Designing a nanobody against CcmA

The target is the bacterial cell shape determination protein CcmA: MADMDTAGVIGRGLFIKGELHGEEDLIIEGRVEGEITLKKHLVIESTGIILADIQTENITIKGEMRGNMSATDKVAIHSEARVVGDIVAPRVVIEDGAKFKGHIEMRVKS

The starting nanobody, numbered sequentially along its chain, is: DVQLQASGGGSVQAGGSLRLSCVASQNTRDFLFVGWYRQVPGSQRERVALIFNGRKYYAGSVEGRFTISRDNAKNSIYLQMNNLKPEDSAVYYCRAFNGNDYWGQGTQVTVSS

Folding the sequences together gives this model.
Amino acid sequence: MADMDTAGVIGRGLFIKGELHGEEDLIIEGRVEGEITLKKHLVIESTGIILADIQTENITIKGEMRGNMSATDKVAIHSEARVVGDIVAPRVVIEDGAKFKGHIEMRVKS
Amino acid sequence: DVQLQASGGGSVQAGGSLRLSCVASQNTRDFLFVGWYRQVPGSQRERVALIFNGRKYYAGSVEGRFTISRDNAKNSIYLQMNNLKPEDSAVYYCRAFNGNDYWGQGTQVTVSS
Repeated sequence: MADMDTAGVIGRGLFIKGELHGEEDLIIEGRVEGEITLKKHLVIESTGIILADIQTENITIKGEMRGNMSATDKVAIHSEARVVGDIVAPRVVIEDGAKFKGHIEMRVKS
Repeated sequence: DVQLQASGGGSVQAGGSLRLSCVASQNTRDFLFVGWYRQVPGSQRERVALIFNGRKYYAGSVEGRFTISRDNAKNSIYLQMNNLKPEDSAVYYCRAFNGNDYWGQGTQVTVSS
């Protein structure tokens, strides 16, 4: 199996459609559609376009995100982000200027 | 809070070299990534080079010509730029990210043909 979980950066010119699985942090500058399952930090850069459901520990969004997000620690929506979808996470931070439409459930597991 | 100070820009003829430096106000060893970006007027800031998960990543347009490095004892991040081309002309920004985004003030690189 190729070392997809060590890719690190999905560059601006890449378009991935399918399921991404990984155990390390991931930076996305390009386009991803489908599902993303990680264990650490997903960083969606300002050029990134995500049409996917996401499950991981931490999500930082500076670009476009459409889909549902489940984070075990935090979802941070930066000021230039455009986000549509539902969020389940213990913490959600939305910076001034961010565009968000959806439902937020802040849940702390016991 | 982390402050980043970029320097080393200047004017150079095509084929020349420059070394950019970025001094951080504190150690960034444990940050998720550090790197260099560049921007020309009217365009989005683009990734040039990163140190991320112990590996170095380069934009395709600079691969083989630029080298990112780090000296943790000096809280510094460097970009060695060789064989410079006019299309490398831009403001270069250093970046450090630990969940929060920290940017240097930029340093101008101008490459004349």

All structures and effects on binding here are computed estimates, and none has been tested by experiment.

Q: Is the F97L variant, altered in the binder's CDR3 loop, predicted to bind the target worse?

A: Yes, far worse. Phe97 rests against the target's His41, Val43 and Thr60, and with leucine the binder has no reliable modeled position. This patch may need the broad face of a ring. The starting design remains the baseline, the design to beat.

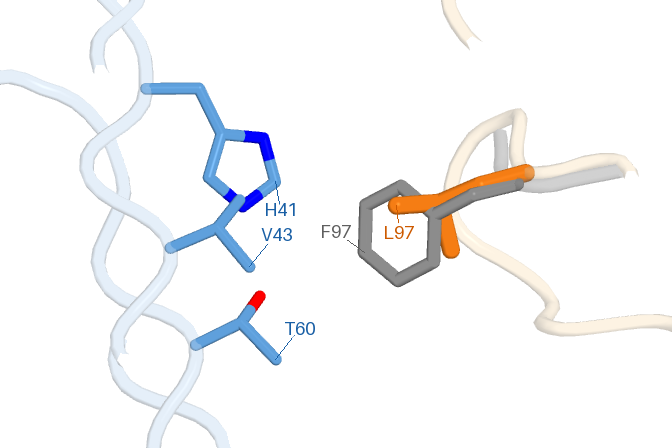
F97L overlaid on the earlier pose, with the old side chain gray, the new one orange and target His41, Val43 and Thr60 blue. Each close-up shows one of several predicted models, with close polar atoms joined by dashes; the description keeps to bonds found in a majority of the models.

Q: What is the expected binding outcome of R55L, in CDR2, relative to the baseline?

A: Likely comparable. Arg55 forms a salt bridge with target Glu24, whereas leucine only grazes target Thr6. The bridge therefore seems to add little here. The baseline stays.

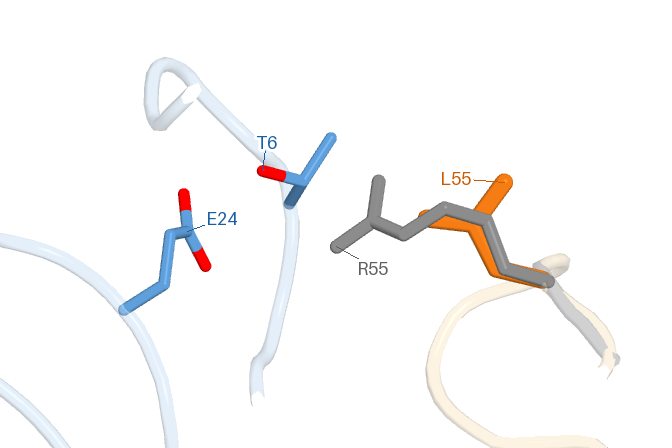
R55L beside target Thr6 and Glu24.

Q: May I ask whether F52L, in CDR2, reduces the binder's predicted hold?

A: No, the modeled hold becomes firmer. Phe52 lies against target Gly8, Val9, Asp25, Leu26 and Ile27. Leucine keeps only Gly8 and Ile27, but the binder's Asn53 now meets target Glu24 and hydrogen-bonds to the backbone of Asp25. A smaller side chain may let its neighbor settle closer. F52L joins the baseline.

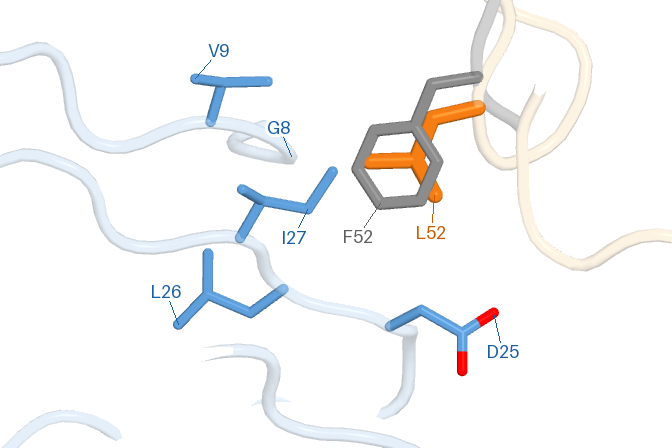
F52L among target Gly8, Val9, Asp25, Leu26 and Ile27.

Q: Is R95K, in CDR3, expected to make binding worse?

A: Yes, much worse. Arg95 forms a salt bridge with target Glu45, despite the like charge of target Lys62 nearby. Lysine keeps the charge, yet no dependable complex emerges, suggesting that arginine's reach or forked hydrogen-bonding tip matters too. Arg95 stays.

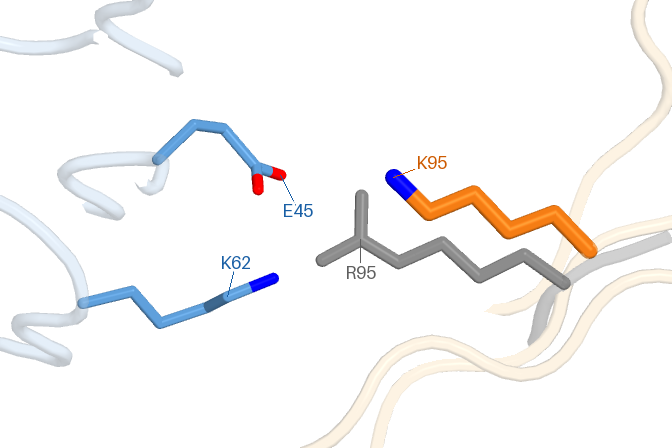
R95K near target Glu45 and Lys62.

Q: How is G99T, in CDR3, expected to compare with the baseline?

A: Likely about equal. Gly99 just brushes target His78, and threonine adds faint contact with target His41 and Lys74. The binder's Asn53 trades its hydrogen bond to the backbone of target Asp25 for another to that residue, and binder Arg55 loses its salt bridge. The swap is not kept.

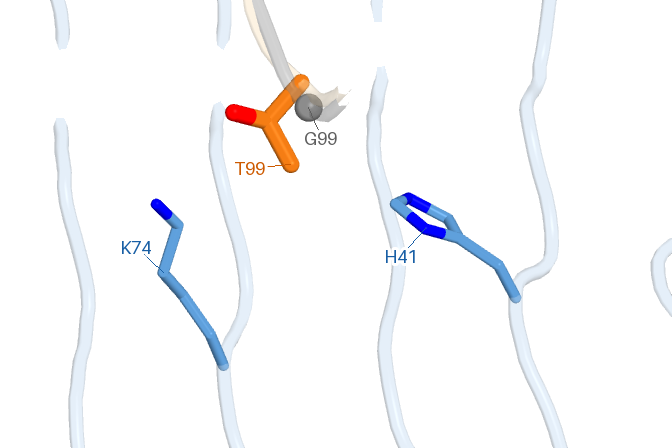
G99T with target His41 and Lys74.

Q: Would you mind saying whether R95D loosens the predicted hold?

A: Yes, the modeled hold is greatly reduced. Without the arginine that pairs with target Glu45, the binder cannot be placed with confidence. Aspartate removes the like charge near target Lys62, but it is short and probably repels Glu45. The baseline stands.

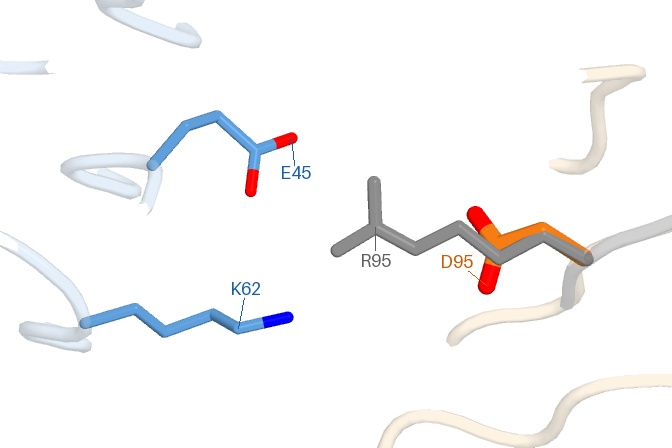
R95D overlaid on the earlier pose, near target Glu45 and Lys62.

Q: Is the F97Y variant predicted to bind worse?

A: Yes, by a wide margin. In this baseline Phe97 sits on target Val43 and Thr60, and the tyrosine variant finds no convincing fit. Tyrosine adds only a hydroxyl, so the site may lack room or a partner for that polar group. Phe97 stays.

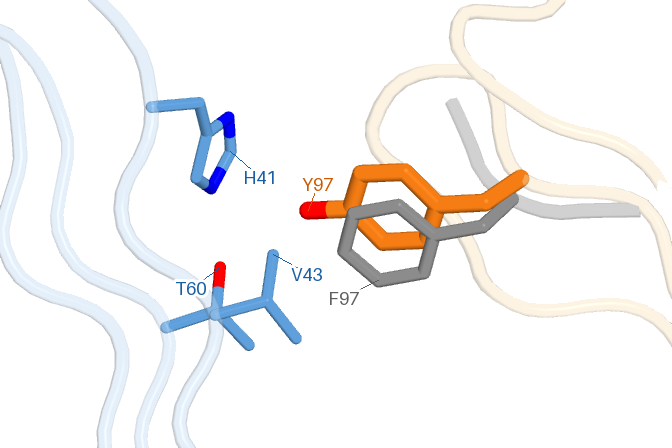
F97Y overlaid on the earlier pose, against target His41, Val43 and Thr60.

Q: What binding outcome is expected for D101I, in CDR3?

A: Likely severely impaired. Asp101 forms a salt bridge with target Lys62. Nonpolar isoleucine cannot replace that pairing, which may be why the binder's placement becomes uncertain. The swap is dropped.

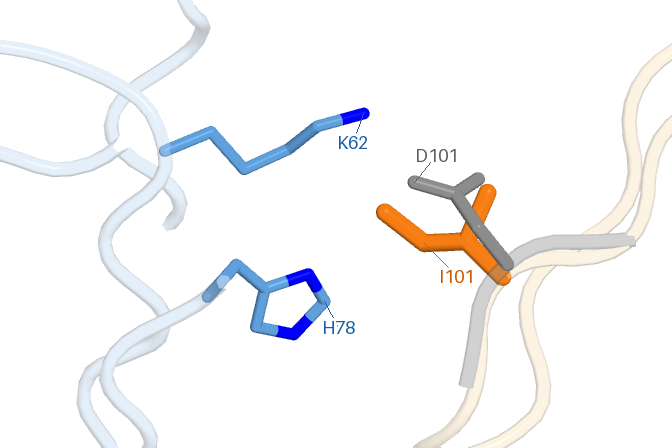
D101I overlaid on the earlier pose, near target Lys62 and His78.

Q: If I may ask, does K56G, in CDR2, weaken the predicted hold?

A: No, the computed hold is firmer. Neither lysine nor glycine makes lasting contact with the target, but the binder's Leu50 now presses on target Val9 and Ile27. The benefit looks indirect, perhaps because glycine frees the backbone to adjust. K56G is carried forward with F52L.

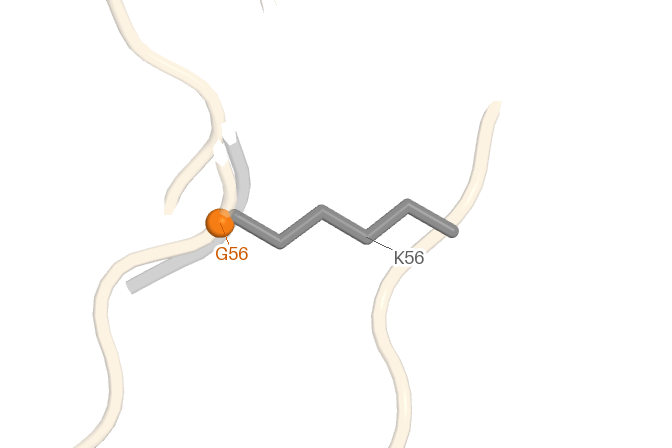
K56G, with no target residue close enough to be drawn.

Q: Is the D101Q variant expected to bind worse?

A: Yes, far worse. No trustworthy arrangement of the complex appears. Glutamine is polar, but it is longer than aspartate and has no charge to offer target Lys62, so polarity alone seems insufficient. Asp101 stays.

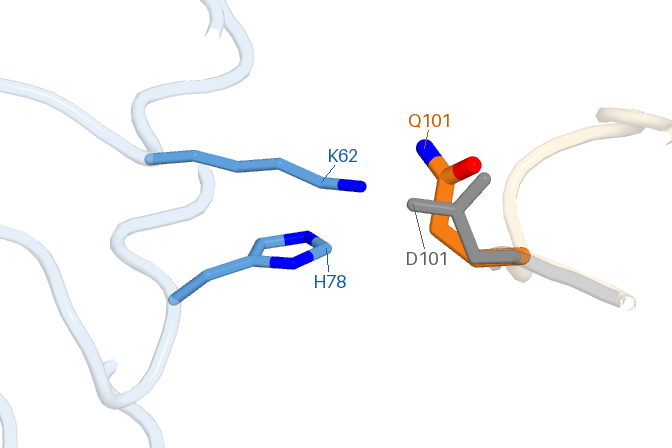
D101Q overlaid on the earlier pose, beside target Lys62 and His78.

Q: What is the expected effect of Y57N, in CDR2, on binding?

A: Likely improved over the baseline. Tyr57 leans on target Gly8 and Val9. Asparagine keeps Val9 and hydrogen-bonds to the backbone of target Ala7, so a compact amide may suit this stretch of main chain better. The binder's framework Arg47 also gains contact with Val9, while its Leu50 eases off Val9 and Ile27. Y57N enters the baseline.

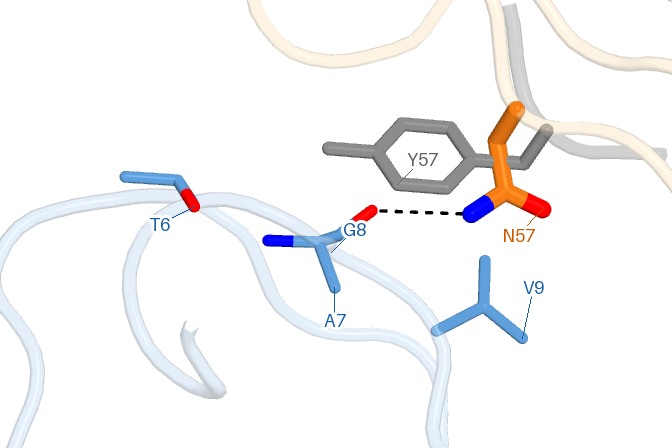
Y57N alongside target Thr6, Ala7, Gly8 and Val9.

Q: May I ask whether R55Y reduces the predicted hold?

A: Yes, the modeled hold is reduced. By this round Arg55 hydrogen-bonds to the backbone of target Thr6 as well as pairing with Glu24, while tyrosine makes no consistent contact. Since leucine gives up the salt bridge harmlessly on an earlier baseline, the lost backbone bond or the bulky ring is the likelier cause. Arg55 stays.

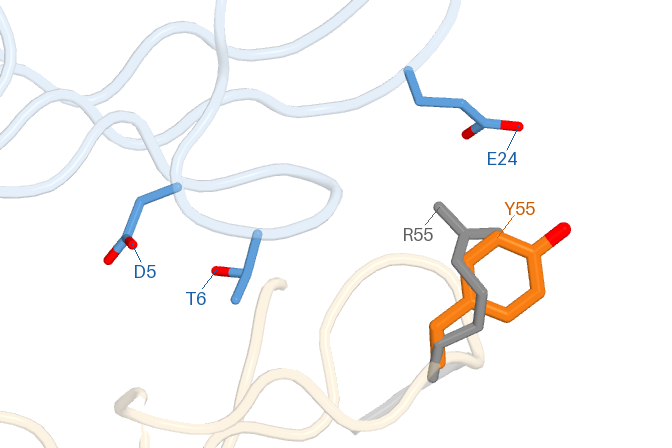
R55Y near target Asp5, Thr6 and Glu24.

Q: Is the L52H variant predicted to bind worse?

A: Yes, much worse. Leu52 touches target Gly8 and Ile27. Histidine instead lies against target Asp25 and hydrogen-bonds to it, while binder Asn53 loses its contacts with Glu24 and the Asp25 backbone. The new polar bond apparently cannot repay these losses. The baseline keeps leucine.

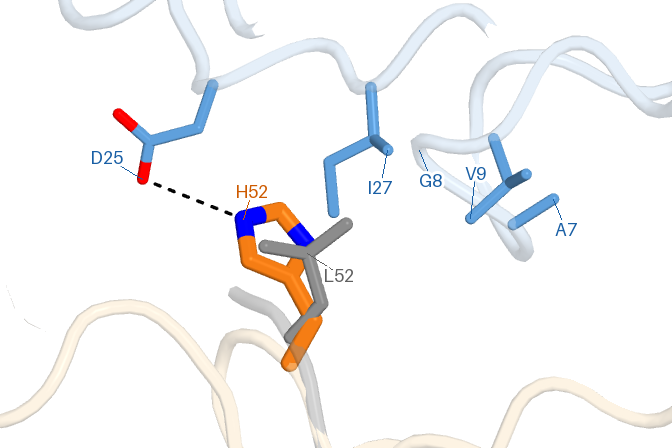
L52H among target Ala7, Gly8, Val9, Asp25 and Ile27.

Q: How is L50F, in CDR2, expected to bind relative to the baseline?

A: Likely far more weakly. Leu50 only skims target Val9 and Ile27 at this stage, and enlarging it leaves the binder without a well-defined position. The gap may be too tight for a rigid ring. Leu50 stays.

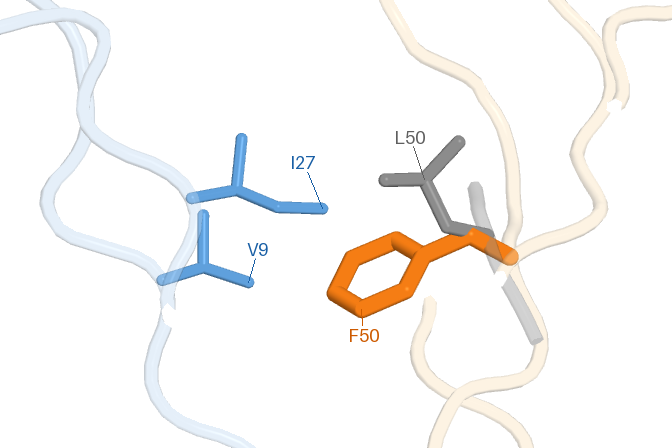
L50F next to target Val9 and Ile27.

Q: Could you tell me whether L52M lessens the predicted hold?

A: No, the modeled hold tightens. Methionine keeps leucine's contacts with target Gly8 and Ile27 and adds Ala7 and Asp25. Binder Leu50 regains target Val9, binder Arg55 reaches target Asp5, and binder Gly56 forms a backbone-to-backbone hydrogen bond with Ala7. Binder Asn53 does lose target Glu24 and the Asp25 backbone. A flexible, unbranched nonpolar chain seems to follow this surface better than a ring or a branch. L52M joins K56G and Y57N in the baseline.

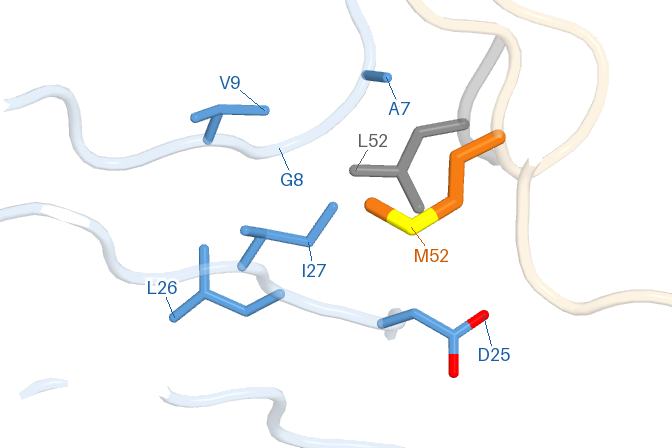
L52M among target Ala7, Gly8, Val9, Asp25, Leu26 and Ile27.

Q: Is the F97A variant expected to bind worse?

A: Yes, far worse. Phe97 covers target Val43 and Thr60, whereas alanine keeps no stable contact. A lone methyl group is presumably too short to reach them. The swap is discarded.

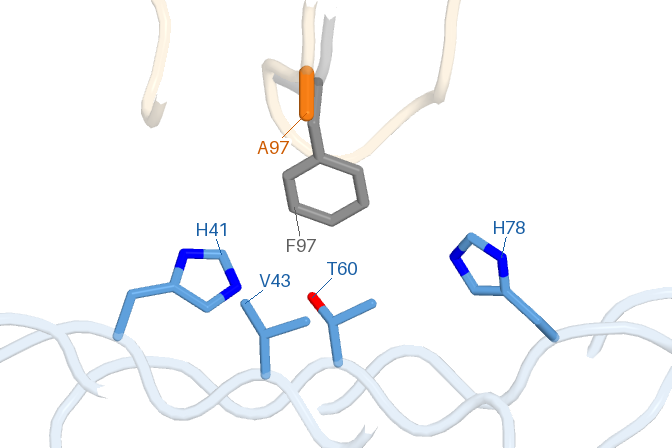
F97A with target His41, Val43, Thr60 and His78.

Q: What is the expected binding outcome of D101W?

A: Likely greatly impaired. Tryptophan removes the acid that pairs with target Lys62, and the modeled complex becomes unreliable. Bulk may contribute, but lost charge is what this swap shares with isoleucine and glutamine. The baseline is unchanged.

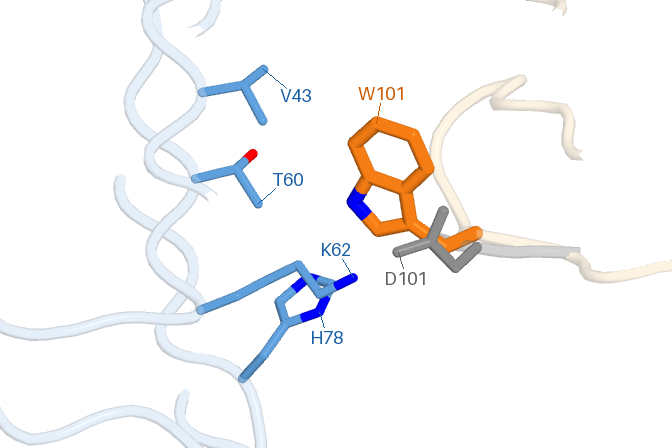
D101W overlaid on the earlier pose, near target Val43, Thr60, Lys62 and His78.

Q: If you don't mind the question, does L32F, in CDR1, reduce the predicted hold?

A: Yes, the computed hold drops sharply. Leu32 contacts target Asp25 and His41, and phenylalanine keeps only His41. The binder's Leu50, Met52 and Arg55 lose contact with target Val9, Ala7 and Thr6 respectively, though its Asn53 recovers Glu24 and the Asp25 backbone. The larger ring may nudge CDR2 out of place. Leu32 stays.

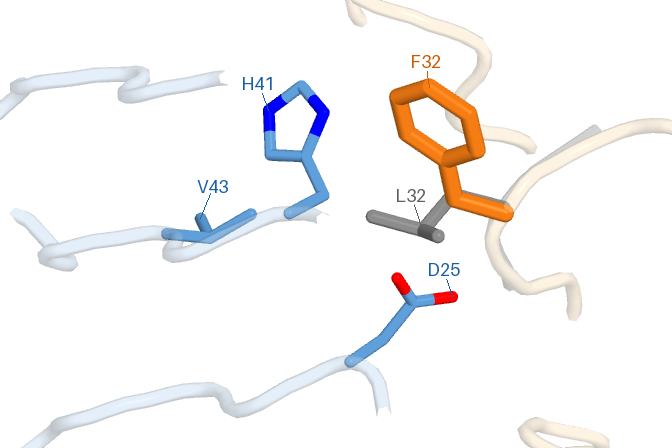
L32F beside target Asp25, His41 and Val43.

Q: Is the F97N variant predicted to bind worse?

A: Yes, much worse. Asparagine gives up the ring's contacts with target Val43 and Thr60 and finds no steady substitute. Binder Met52 also loses target Ala7, and binder Asn57 loses target Thr6, hinting that Phe97 steadies more than its own patch. The swap is not kept.

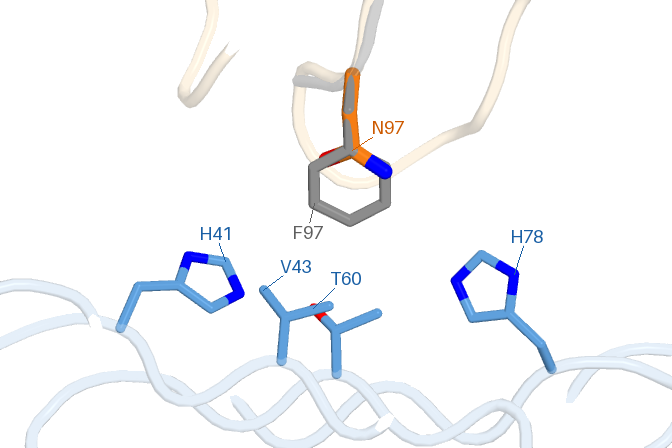
F97N with target His41, Val43, Thr60 and His78.

The best design overall carries F52M, K56G and Y57N, all in CDR2, and is predicted to bind far better than the start: DVQLQASGGGSVQAGGSLRLSCVASQNTRDFLFVGWYRQVPGSQRERVALIMNGRGNYAGSVEGRFTISRDNAKNSIYLQMNNLKPEDSAVYYCRAFNGNDYWGQGTQVTVSS

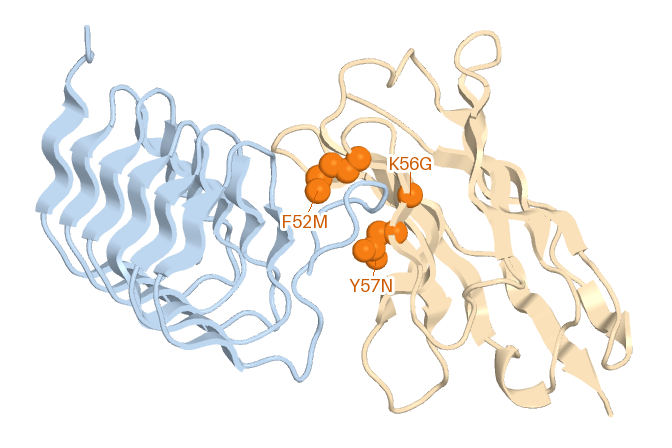
The final complex, with the target pale blue, the binder pale orange and the side chains that differ from the start as orange spheres.

Against CcmA, the predictions favor keeping three anchors in the binder's CDR3. Phe97 supplies a plain aromatic ring for the strand residues Val43 and Thr60 of the target, Arg95 pairs with target Glu45, and Asp101 pairs with target Lys62. Every replacement tried at these positions is heavily disfavored, even tyrosine for phenylalanine and lysine for arginine.

In CDR2, they favor a close fit to the target's loop from Met4 to Val9 and to nearby Asp25 and Ile27. That means flexible, nonpolar methionine at 52, with glycine at 56 and asparagine at 57 both hydrogen-bonding to the backbone of target Ala7. Arg55 lies along the same loop, though its salt bridge appears dispensable. The binder's Phe33, Gln44 and Arg47 also meet target Ile27, Arg12 and Glu29 respectively, but no round tests them.

The predictions argue against adding rings at binder positions 32, 50, 52 and 55, and favor leaving leucine at the first two. They reward a pliable CDR2 that meets the target's backbone while the CDR3 ring and both of its salt bridges stay intact.